Nanobody substitutions against a Planococcaceae GntR family regulator

The target was a GntR family transcriptional regulator from Planococcaceae.

Target sequence: MDGEKPIYLQIAEWLEKEIIDGTLKADDKVYSQYQLAELFTINPATAGKGLTILLDAELIYKKRGLGTFVSPDAREKLLEKRRGLTLRRIIRELLDEAHLLGIEEQQLFQLIQSEGKGGA

Starting nanobody, numbered sequentially along the chain: EVQLQASGGGLVQAGGSLRLSCAASGSIKKIHLMAWYRQSPGKERELVAKSFDGDTEYADSVKGRFTISNDAAKNTVDLQMNSLKPEDTAVYYCNAFAATRVRGYNDLENVWGQGTQVTVSS

A model of the two together, with the target as the first chain:
Amino acid sequence: MDGEKPIYLQIAEWLEKEIIDGTLKADDKVYSQYQLAELFTINPATAGKGLTILLDAELIYKKRGLGTFVSPDAREKLLEKRRGLTLRRIIRELLDEAHLLGIEEQQLFQLIQSEGKGGA
Amino acid sequence: EVQLQASGGGLVQAGGSLRLSCAASGSIKKIHLMAWYRQSPGKERELVAKSFDGDTEYADSVKGRFTISNDAAKNTVDLQMNSLKPEDTAVYYCNAFAATRVRGYNDLENVWGQGTQVTVSS
């Protein structure tokens, strides 16, 4: 139960990773729902839901009669999303540690500012 | 076009070992999945071992005895078969799903190799 994702979300995440790692590049034809169904041994409707996730996020686009293709800015969008998530997680960890150490928010801001001046 | 060439079959005594190898060739960007299947006379082809994005899966009948491994530099997948039993006698087939690019076109190919006979004698 915990950590279990619907299969169609797993398909969408798998495709996002293929875009991030460069296997699927801008304007490449994306695997069809039937190719994905065969690869993952699932029914095509489930694979189609995964593709719809990317389509709704504009990470892929349709050309009528030709199929579905990787959007020109898909990789950049995905990397920016992942950077935002990673930074938010690090900030949360920082806040949790500051709480444990009894560091007030204002003190924390001063520490961050001080570390920034020491950085280049 | 992706092509698979399987090798390493043969005759072996029960309790022995064999190593099967499957080499992929052609215009390959990435191999997502490589698998070994087998087919005994009068039976349907069955999955033996599968490697998919670093995750491995084995048929219950071969767990602990067979190990699938891949070499991305050589585009090969091997099946190390230990503690062989007569019931392991079959034609073994390799299978791959490969991302390809031919003349600018991206595709996903489901490819099967020729079978290689494994015979385990008592």
């Amino acid at each position: 139960m915990d950590g279990e994702k619907p299969i169609y979300l797993q398909i969408a995440e798998w495709l996002e990773k293929e875009i991030i790692d460069g296997t699927l590049k801008a304007d490449d034809k994306v695997y069809s729902q039937y190719q994905l169904a065969e690869l993952f041994t699932i029914n095509p409707a489930t694979a189609g839901k995964g593709l719809t996730i990317l389509l709704d996020a504009e990470l892929i686009y349709k050309k009528r009669g030709l199929g579905t293709f990787v959007s020109p800015d898909a990789r950049e969008k995905l990397l920016e999303k992942r950077r935002g998530l990673t930074l938010r997680r690090i900030i949360r960890e920082l806040l949790d540690e500051a709480h444990l150490l009894g560091i007030e928010e204002q003190q924390l801001f001063q520490l961050i500012q001080s570390e920034g001046k020491g950085g280049a | 076009e992706v092509q698979l060439q399987a090798s390493g079959g043969g005759l072996v005594q029960a309790g022995g070992s064999l190593r099967l190898s499957c080499a992929a060739s052609g215009s390959i960007k990435k191999i997502h999945l490589m698998a070994w299947y087998r087919q005994s006379p009068g039976k349907e082809r069955e999955l033996v071992a599968k490697s998919f994005d670093g995750d491995t899966e084995y048929a219950d009948s071969v767990k602990g005895r067979f190990t699938i491994s891949n070499d991305a530099a050589k585009n090969t997948v091997d099946l190390q078969m230990n503690s062989l039993k007569p019931e392991d006698t079959a034609v073994y087939y390799c299978n791959a799903f490969a991302a390809t690019r031919v003349r600018g076109y991206n595709d996903l190919e489901n490819v099967w190799g020729q079978g290689t006979q494994v015979t385990v004698s008592s």

All structures and binding outcomes here were computed predictions, not measurements.

In trial 1, applying p.Phe52Trp + p.Ala99Val + p.Arg101Met + p.Leu108Val to the starting binder, the initial template, sent predicted binding sharply down. Binder Phe52 had packed against target Trp14, Leu39 and Phe40, and binder Leu108 against target Tyr31, Gln35 and Leu39. Binder Arg101 had formed a salt bridge with target Asp28, while binder Ala99 had only grazed the surface. The variant could not be placed reliably, so lost charge and poorer fit were only inferred causes.

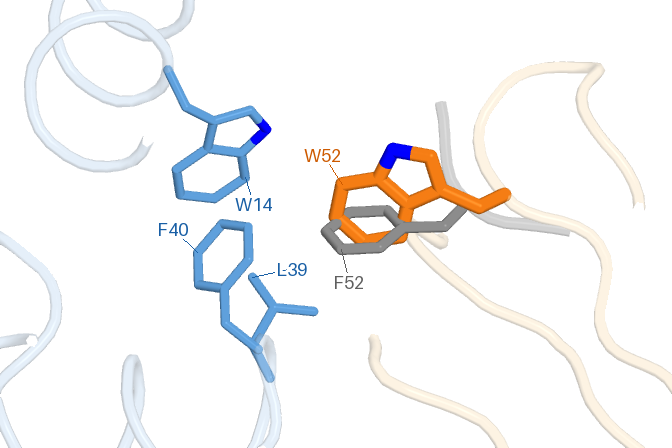
Binder p.Phe52Trp beside target Trp14, Leu39 and Phe40, with the old side chain gray, the new one orange and target residues blue. The close-ups each come from a single predicted structure, whose polar contacts are dashed; the description keeps to bonds found in a majority of the models.

Checked in silico, p.Phe52Asn + p.Asn106Leu + p.Asp107Val + p.Leu108Phe looked like a large downgrade in trial 2. No dependable complex emerged. The binder had given up its aromatic ring at 52 and the Asp107 side chain that hydrogen-bonded to target Gln35, and either loss could have contributed.

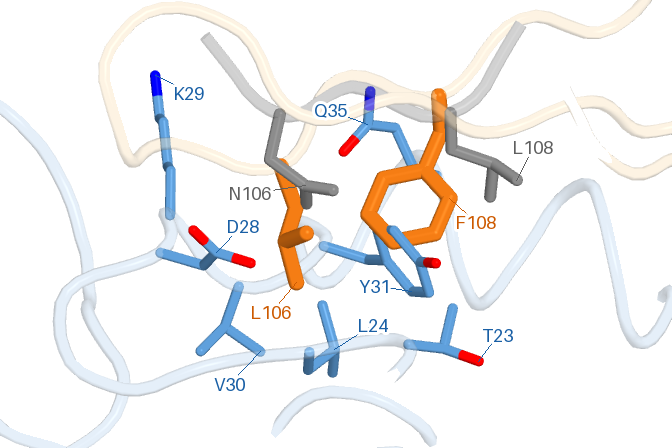
Binder p.Asn106Leu + p.Leu108Phe near target Asp28, Lys29, Tyr31 and Gln35.

Set against the template in trial 3, the p.Asp53Leu + p.Phe97Leu + p.Asn106Leu + p.Asn110Asp variant was predicted to bind far more weakly. Binder Asp53 had hydrogen-bonded to target Trp14, and binder Phe97 had rested on target Glu38 and Leu39. Binder Asn110 had hydrogen-bonded to that same glutamate, which an aspartate might repel, although the new arrangement was unresolved.

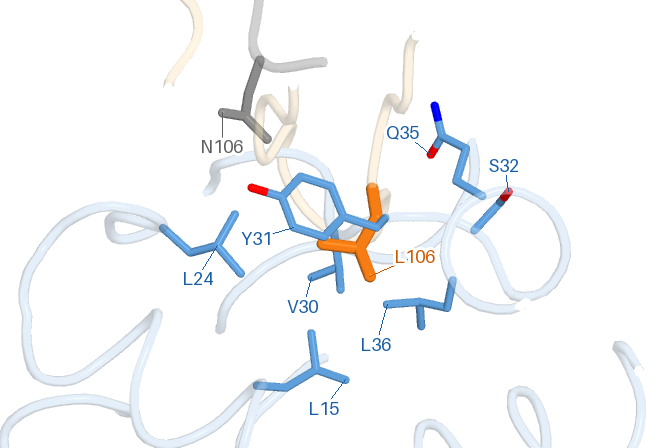
Binder p.Asn106Leu near target Leu24, Val30, Tyr31 and Gln35.

Once the binder acquired p.His32Lys + p.Arg101Asn in trial 4, the complex was expected to be much less stable. Binder His32 had lain against target Trp14 and Glu18 and hydrogen-bonded to target Tyr31. The variant's contacts were uncertain, but a flexible lysine probably replaced that ring poorly, and asparagine could not keep the salt bridge to target Asp28.

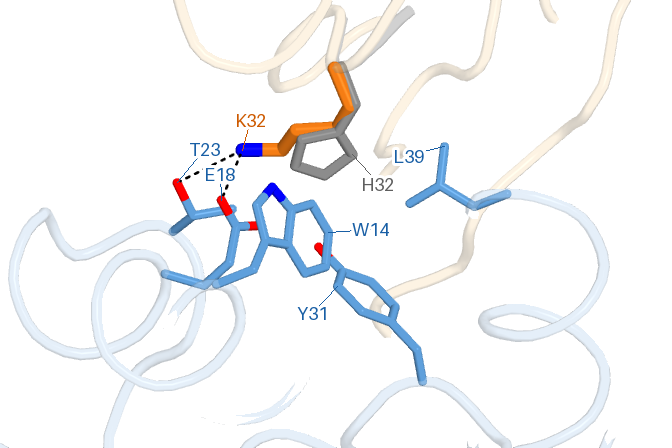
Binder p.His32Lys among target Trp14, Glu18 and Tyr31.

Modelled binding in trial 5, given p.Phe52Leu + p.Phe97Tyr, dropped steeply. Both binder phenylalanines had touched target Leu39. These fairly conservative substitutions left no credible binding geometry, suggesting that at least one position needed a particular shape as well as hydrophobicity.

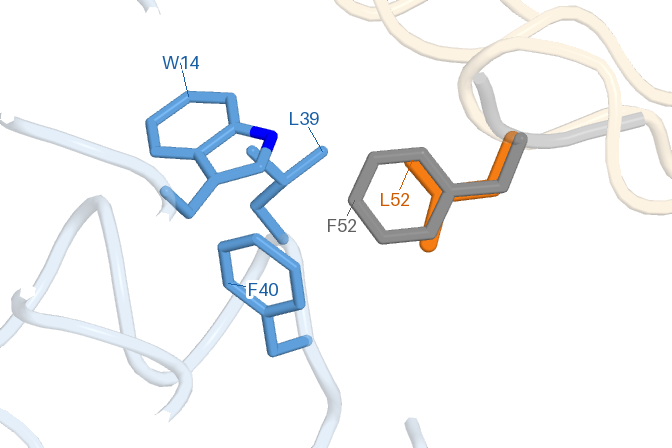
Binder p.Phe52Leu facing target Trp14, Leu39 and Phe40.

Edited by p.Phe52Leu + p.Asp107Tyr in trial 6, the binder was predicted to hold the target much less strongly. Its placement was unclear. Leucine may have covered the target's hydrophobic patch less fully, while a bulky tyrosine may have disrupted the hydrogen bond to target Gln35.

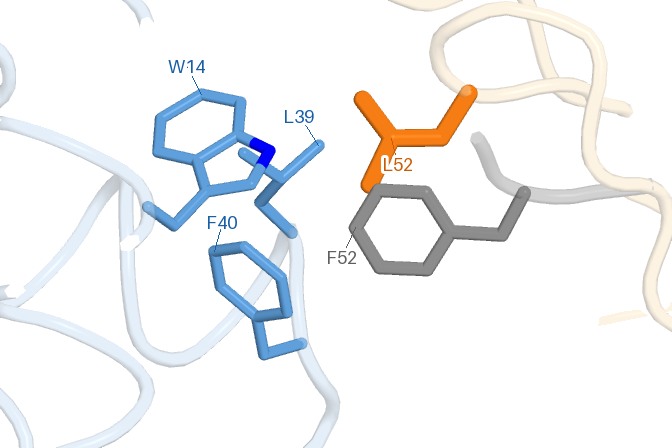
Target Trp14, Leu39 and Phe40 around binder p.Phe52Leu.

When p.Phe52Gly + p.Phe97Ile + p.Arg101Glu + p.Leu108Lys was applied in trial 7, computed binding went far down. There was no trustworthy structure, but the chemistry offered likely reasons: the aromatic rings were gone, an acid replaced the partner of target Asp28, and a charge replaced the leucine beside target Tyr31 and Leu39.

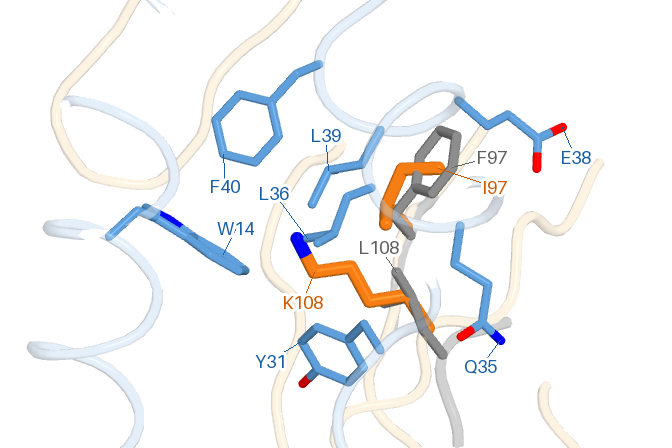
Binder p.Phe97Ile + p.Leu108Lys near target Tyr31, Gln35, Glu38 and Leu39.

Trial 8 checked p.Lys30His + p.Phe52Asp + p.Phe97Val + p.Asn110Lys in silico, and it looked like a severe downgrade. Binder Lys30 had formed salt bridges with target Glu18 and Asp21, which a mostly neutral histidine would struggle to maintain. Aspartate also seemed ill suited to the hydrophobic patch around target Phe40, though the variant gave no firm model to confirm this.

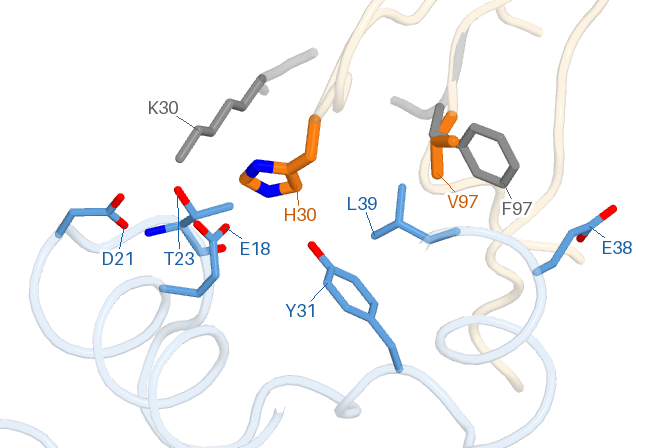
Binder p.Lys30His + p.Phe97Val with target Glu18, Asp21, Glu38 and Leu39.

Compared with the template in trial 9, the p.Lys29Tyr + p.Asp55Thr + p.Arg103Gly + p.Asn106Val variant was predicted to bind more tightly. Binder position 29 lost its salt bridge to target Asp28, but tyrosine kept the packing and backbone hydrogen bond at target Thr23 and also bonded to the backbone of target Gly22. Binder position 106 gave up a hydrogen bond to the backbone of target Lys29, with valine packing against target Leu24 and Tyr31 as well as Asp28.

Binder Thr55 just brushed target Met1, and binder position 103 made no lasting contact before or after. Elsewhere, binder Lys30 gained a hydrogen bond to target Thr23, and binder Asp53 exchanged its hydrogen bond to target Trp14 for packing there and a salt bridge with target Lys17. A closer fit to the target loop was a plausible explanation, though no substitution was isolated. All four were carried forward as the new template.

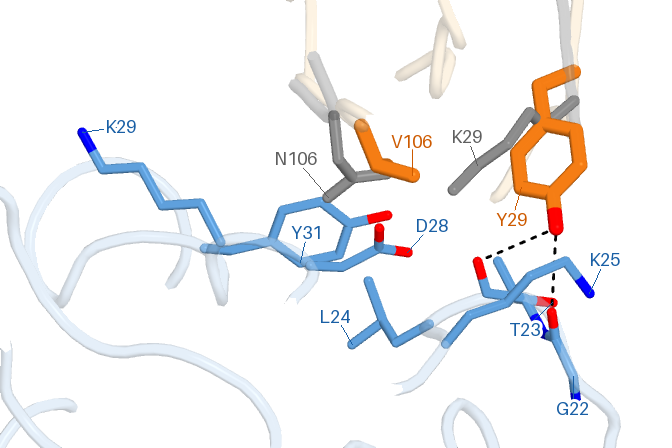
Binder p.Lys29Tyr + p.Asn106Val beside target Gly22, Thr23, Leu24, Asp28 and Tyr31.

With the binder carrying p.Tyr29Thr + p.His32Asn + p.Asp53Leu + p.Arg101Gly in trial 10, the complex was predicted to be far less stable. In the template, binder Arg101 reached target Thr23, Lys25 and Asp28, and binder His32 sat against target Trp14 and Tyr31. The variant's orientation was doubtful, but shorter side chains presumably loosened these contacts, and leucine could not pair with target Lys17.

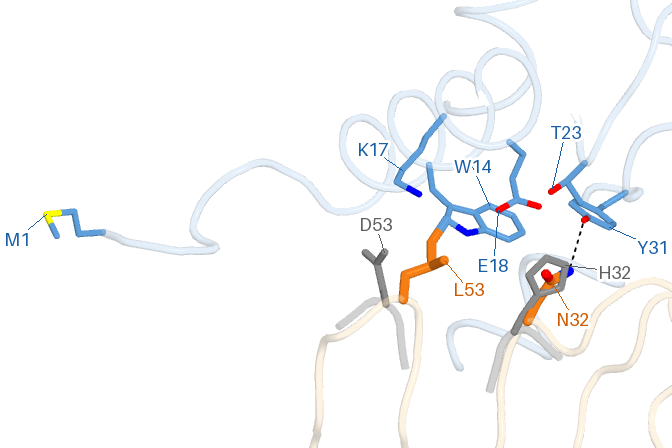
Binder p.His32Asn + p.Asp53Leu near target Trp14, Lys17, Glu18 and Tyr31.

Given p.Asp53Trp + p.Phe97Trp + p.Gly104Ser + p.Leu108Thr, predicted binding fell heavily in trial 11. No convincing complex was obtained. Tryptophans may have crowded the sites at target Trp14 and Leu39, while threonine offered less nonpolar surface to target Tyr31 than leucine had.

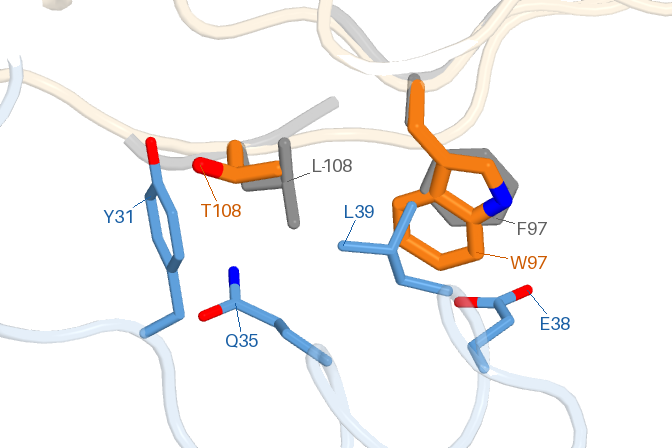
Binder p.Phe97Trp + p.Leu108Thr beside target Tyr31, Gln35, Glu38 and Leu39.

After editing by p.Lys30Arg + p.Asp53Glu + p.Ala99Ile + p.Gly104Asp in trial 12, the binder was expected to bind less strongly. Binder Arg30 preserved the salt bridges to target Glu18 and Asp21 but stopped packing against target Thr23. Binder Glu53 hydrogen-bonded to target Trp14 but lacked the bridge to target Lys17. Binder Ile99 added packing against target Thr23 and Tyr31, and binder Asp104, like the glycine, only skimmed target Asp28. Meanwhile, binder His32 lost its hold on target Tyr31, bonding to target Glu18 instead, and binder Tyr29 lost its bond to the target Thr23 backbone. These losses may have outweighed the added packing, and the template was kept.

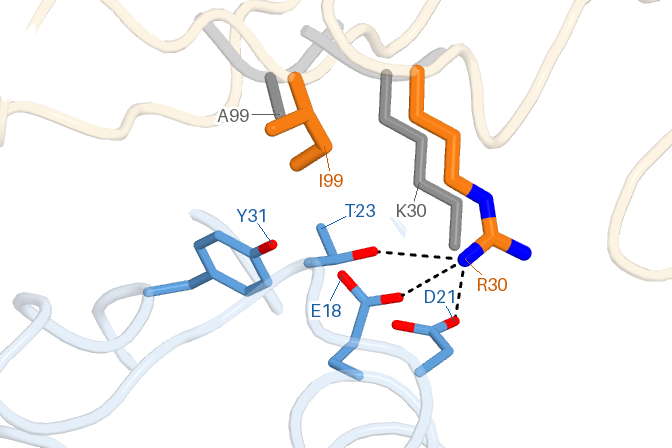
Binder p.Lys30Arg + p.Ala99Ile with target Glu18, Asp21, Thr23 and Tyr31.

Applying p.Thr56Pro + p.Glu109Leu in trial 13 sent predicted binding up. Neither binder position made steady contact with the target before or after. Binder Asp53 regained its hydrogen bond to target Trp14, but lost its packing there and its bridge to target Lys17, and lay near the like charge of target Glu18. Binder Val106 lost contact with target Leu24. The contacts did not explain the gain. Both substitutions joined the template.

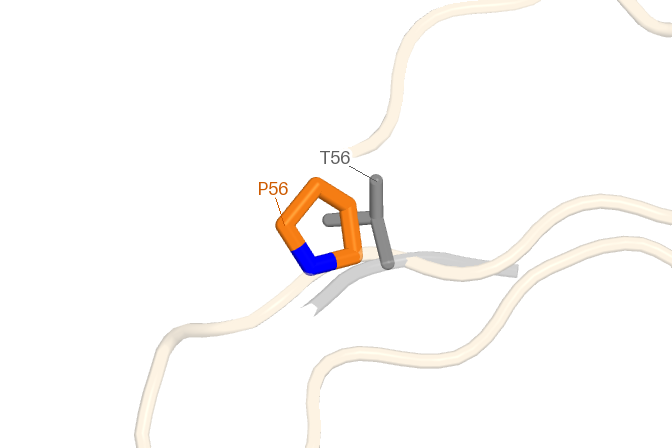
Binder p.Thr56Pro, with no target residue near enough to be drawn.

An in silico check of p.Tyr29Ala + p.Lys30Thr + p.Leu33Met + p.Arg101Gln in trial 14 indicated a major downgrade. Binder Tyr29, Lys30 and Arg101 had all converged on target Thr23, and binder Leu33 had touched target Leu39. The variant had no well-defined position, possibly because it shed both this grip on the loop and the salt bridges to target Glu18 and Asp28.

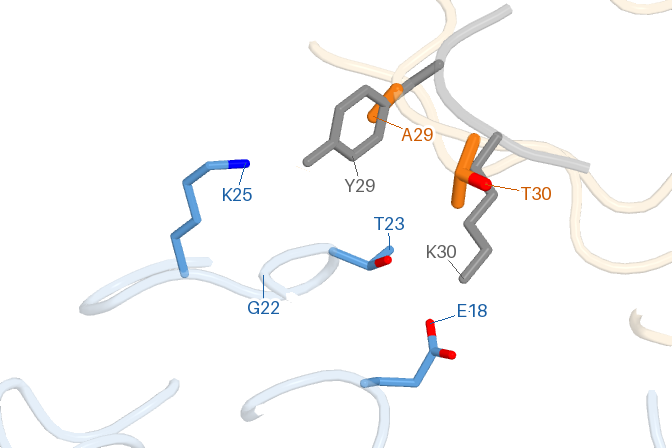
Binder p.Tyr29Ala + p.Lys30Thr near target Glu18, Gly22, Thr23 and Lys25.

Versus the template, the p.Tyr29Met + p.Leu33Phe + p.Arg101Leu + p.Leu108Phe variant of trial 15 was modelled as a far weaker binder. Its interface could not be established. Nonpolar side chains had replaced polar partners of target Gly22, Thr23 and Asp28, and the phenylalanines may have been too bulky beside target Tyr31 and Leu39.

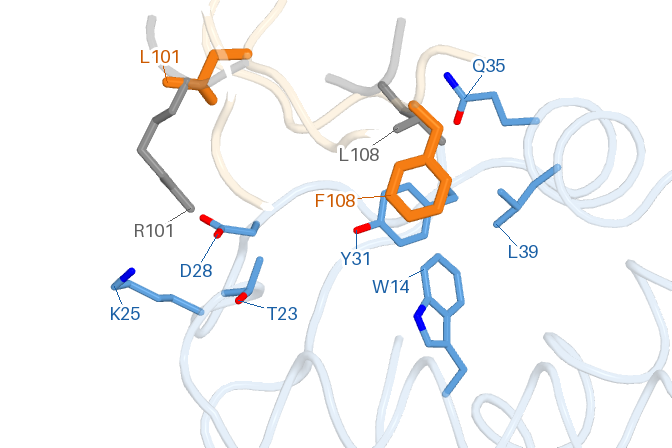
Binder p.Arg101Leu + p.Leu108Phe with target Thr23, Lys25, Asp28, Tyr31 and Gln35.

When the binder took on p.Tyr29Phe + p.Phe52Arg + p.Ala99Leu + p.Arg101Asn in trial 16, the computed complex was much less stable. With no reliable geometry, the suspected causes were the missing tyrosine hydroxyl near the target loop, a charge facing target Trp14, Leu39 and Phe40, and the lost pairing with target Asp28. The template stayed unchanged.

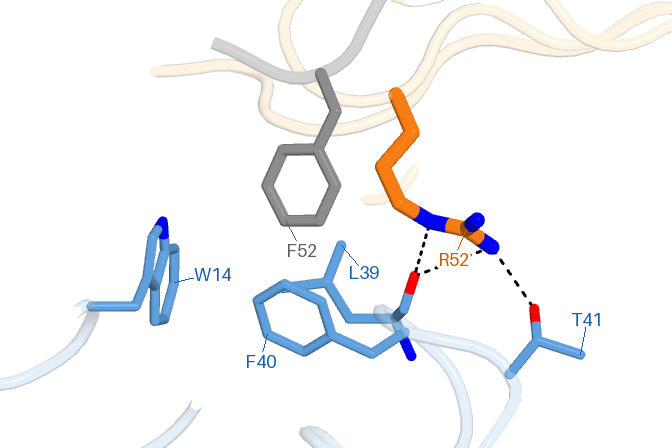
Binder p.Phe52Arg beside target Trp14, Leu39, Phe40 and Thr41.

The best design overall came from trial 13 and carried p.Lys29Tyr + p.Asp55Thr + p.Thr56Pro + p.Arg103Gly + p.Asn106Val + p.Glu109Leu. It was predicted to bind far better than the starting nanobody, with a confidently modelled interface.

Final sequence: EVQLQASGGGLVQAGGSLRLSCAASGSIYKIHLMAWYRQSPGKERELVAKSFDGTPEYADSVKGRFTISNDAAKNTVDLQMNSLKPEDTAVYYCNAFAATRVGGYVDLLNVWGQGTQVTVSS

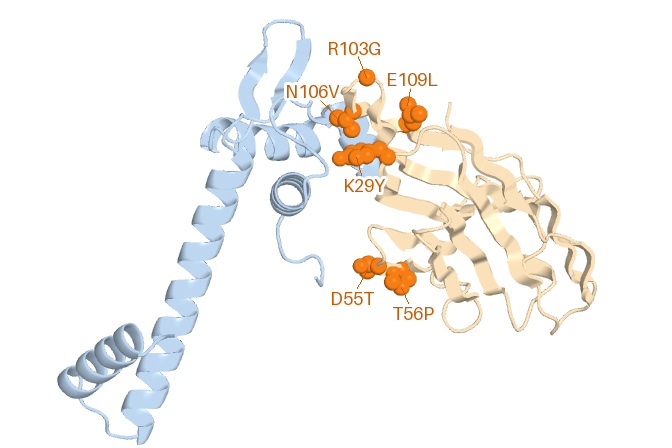
The whole final complex, with the target pale blue, the binder pale orange and side chains that differ from the start as orange spheres.

The predictions favored a binder that covered the target's helical patch of Trp14, Leu39 and Phe40 with hydrophobic side chains: phenylalanines at 52 and 97 and leucine at 33. Binder His32 and Leu108 packed around target Tyr31, and binder aspartates at 53 and 107 hydrogen-bonded to target Trp14 and Gln35, respectively. The target's Glu18 and Asp28 were matched by positive charges on binder Lys30 and Arg101. Along the target loop, the preferred binder had a hydrogen-bonding tyrosine at 29 and a compact valine at 106, although these arrived together with other substitutions.

The predictions disfavored resizing or charging the hydrophobic contacts and removing the binder's positive charges at 30 and 101. Every large loss involved binder Phe52, Phe97 or Arg101, always alongside other substitutions, so individual blame remained an inference. Both gains left those residues intact and changed positions along the target loop or away from the interface.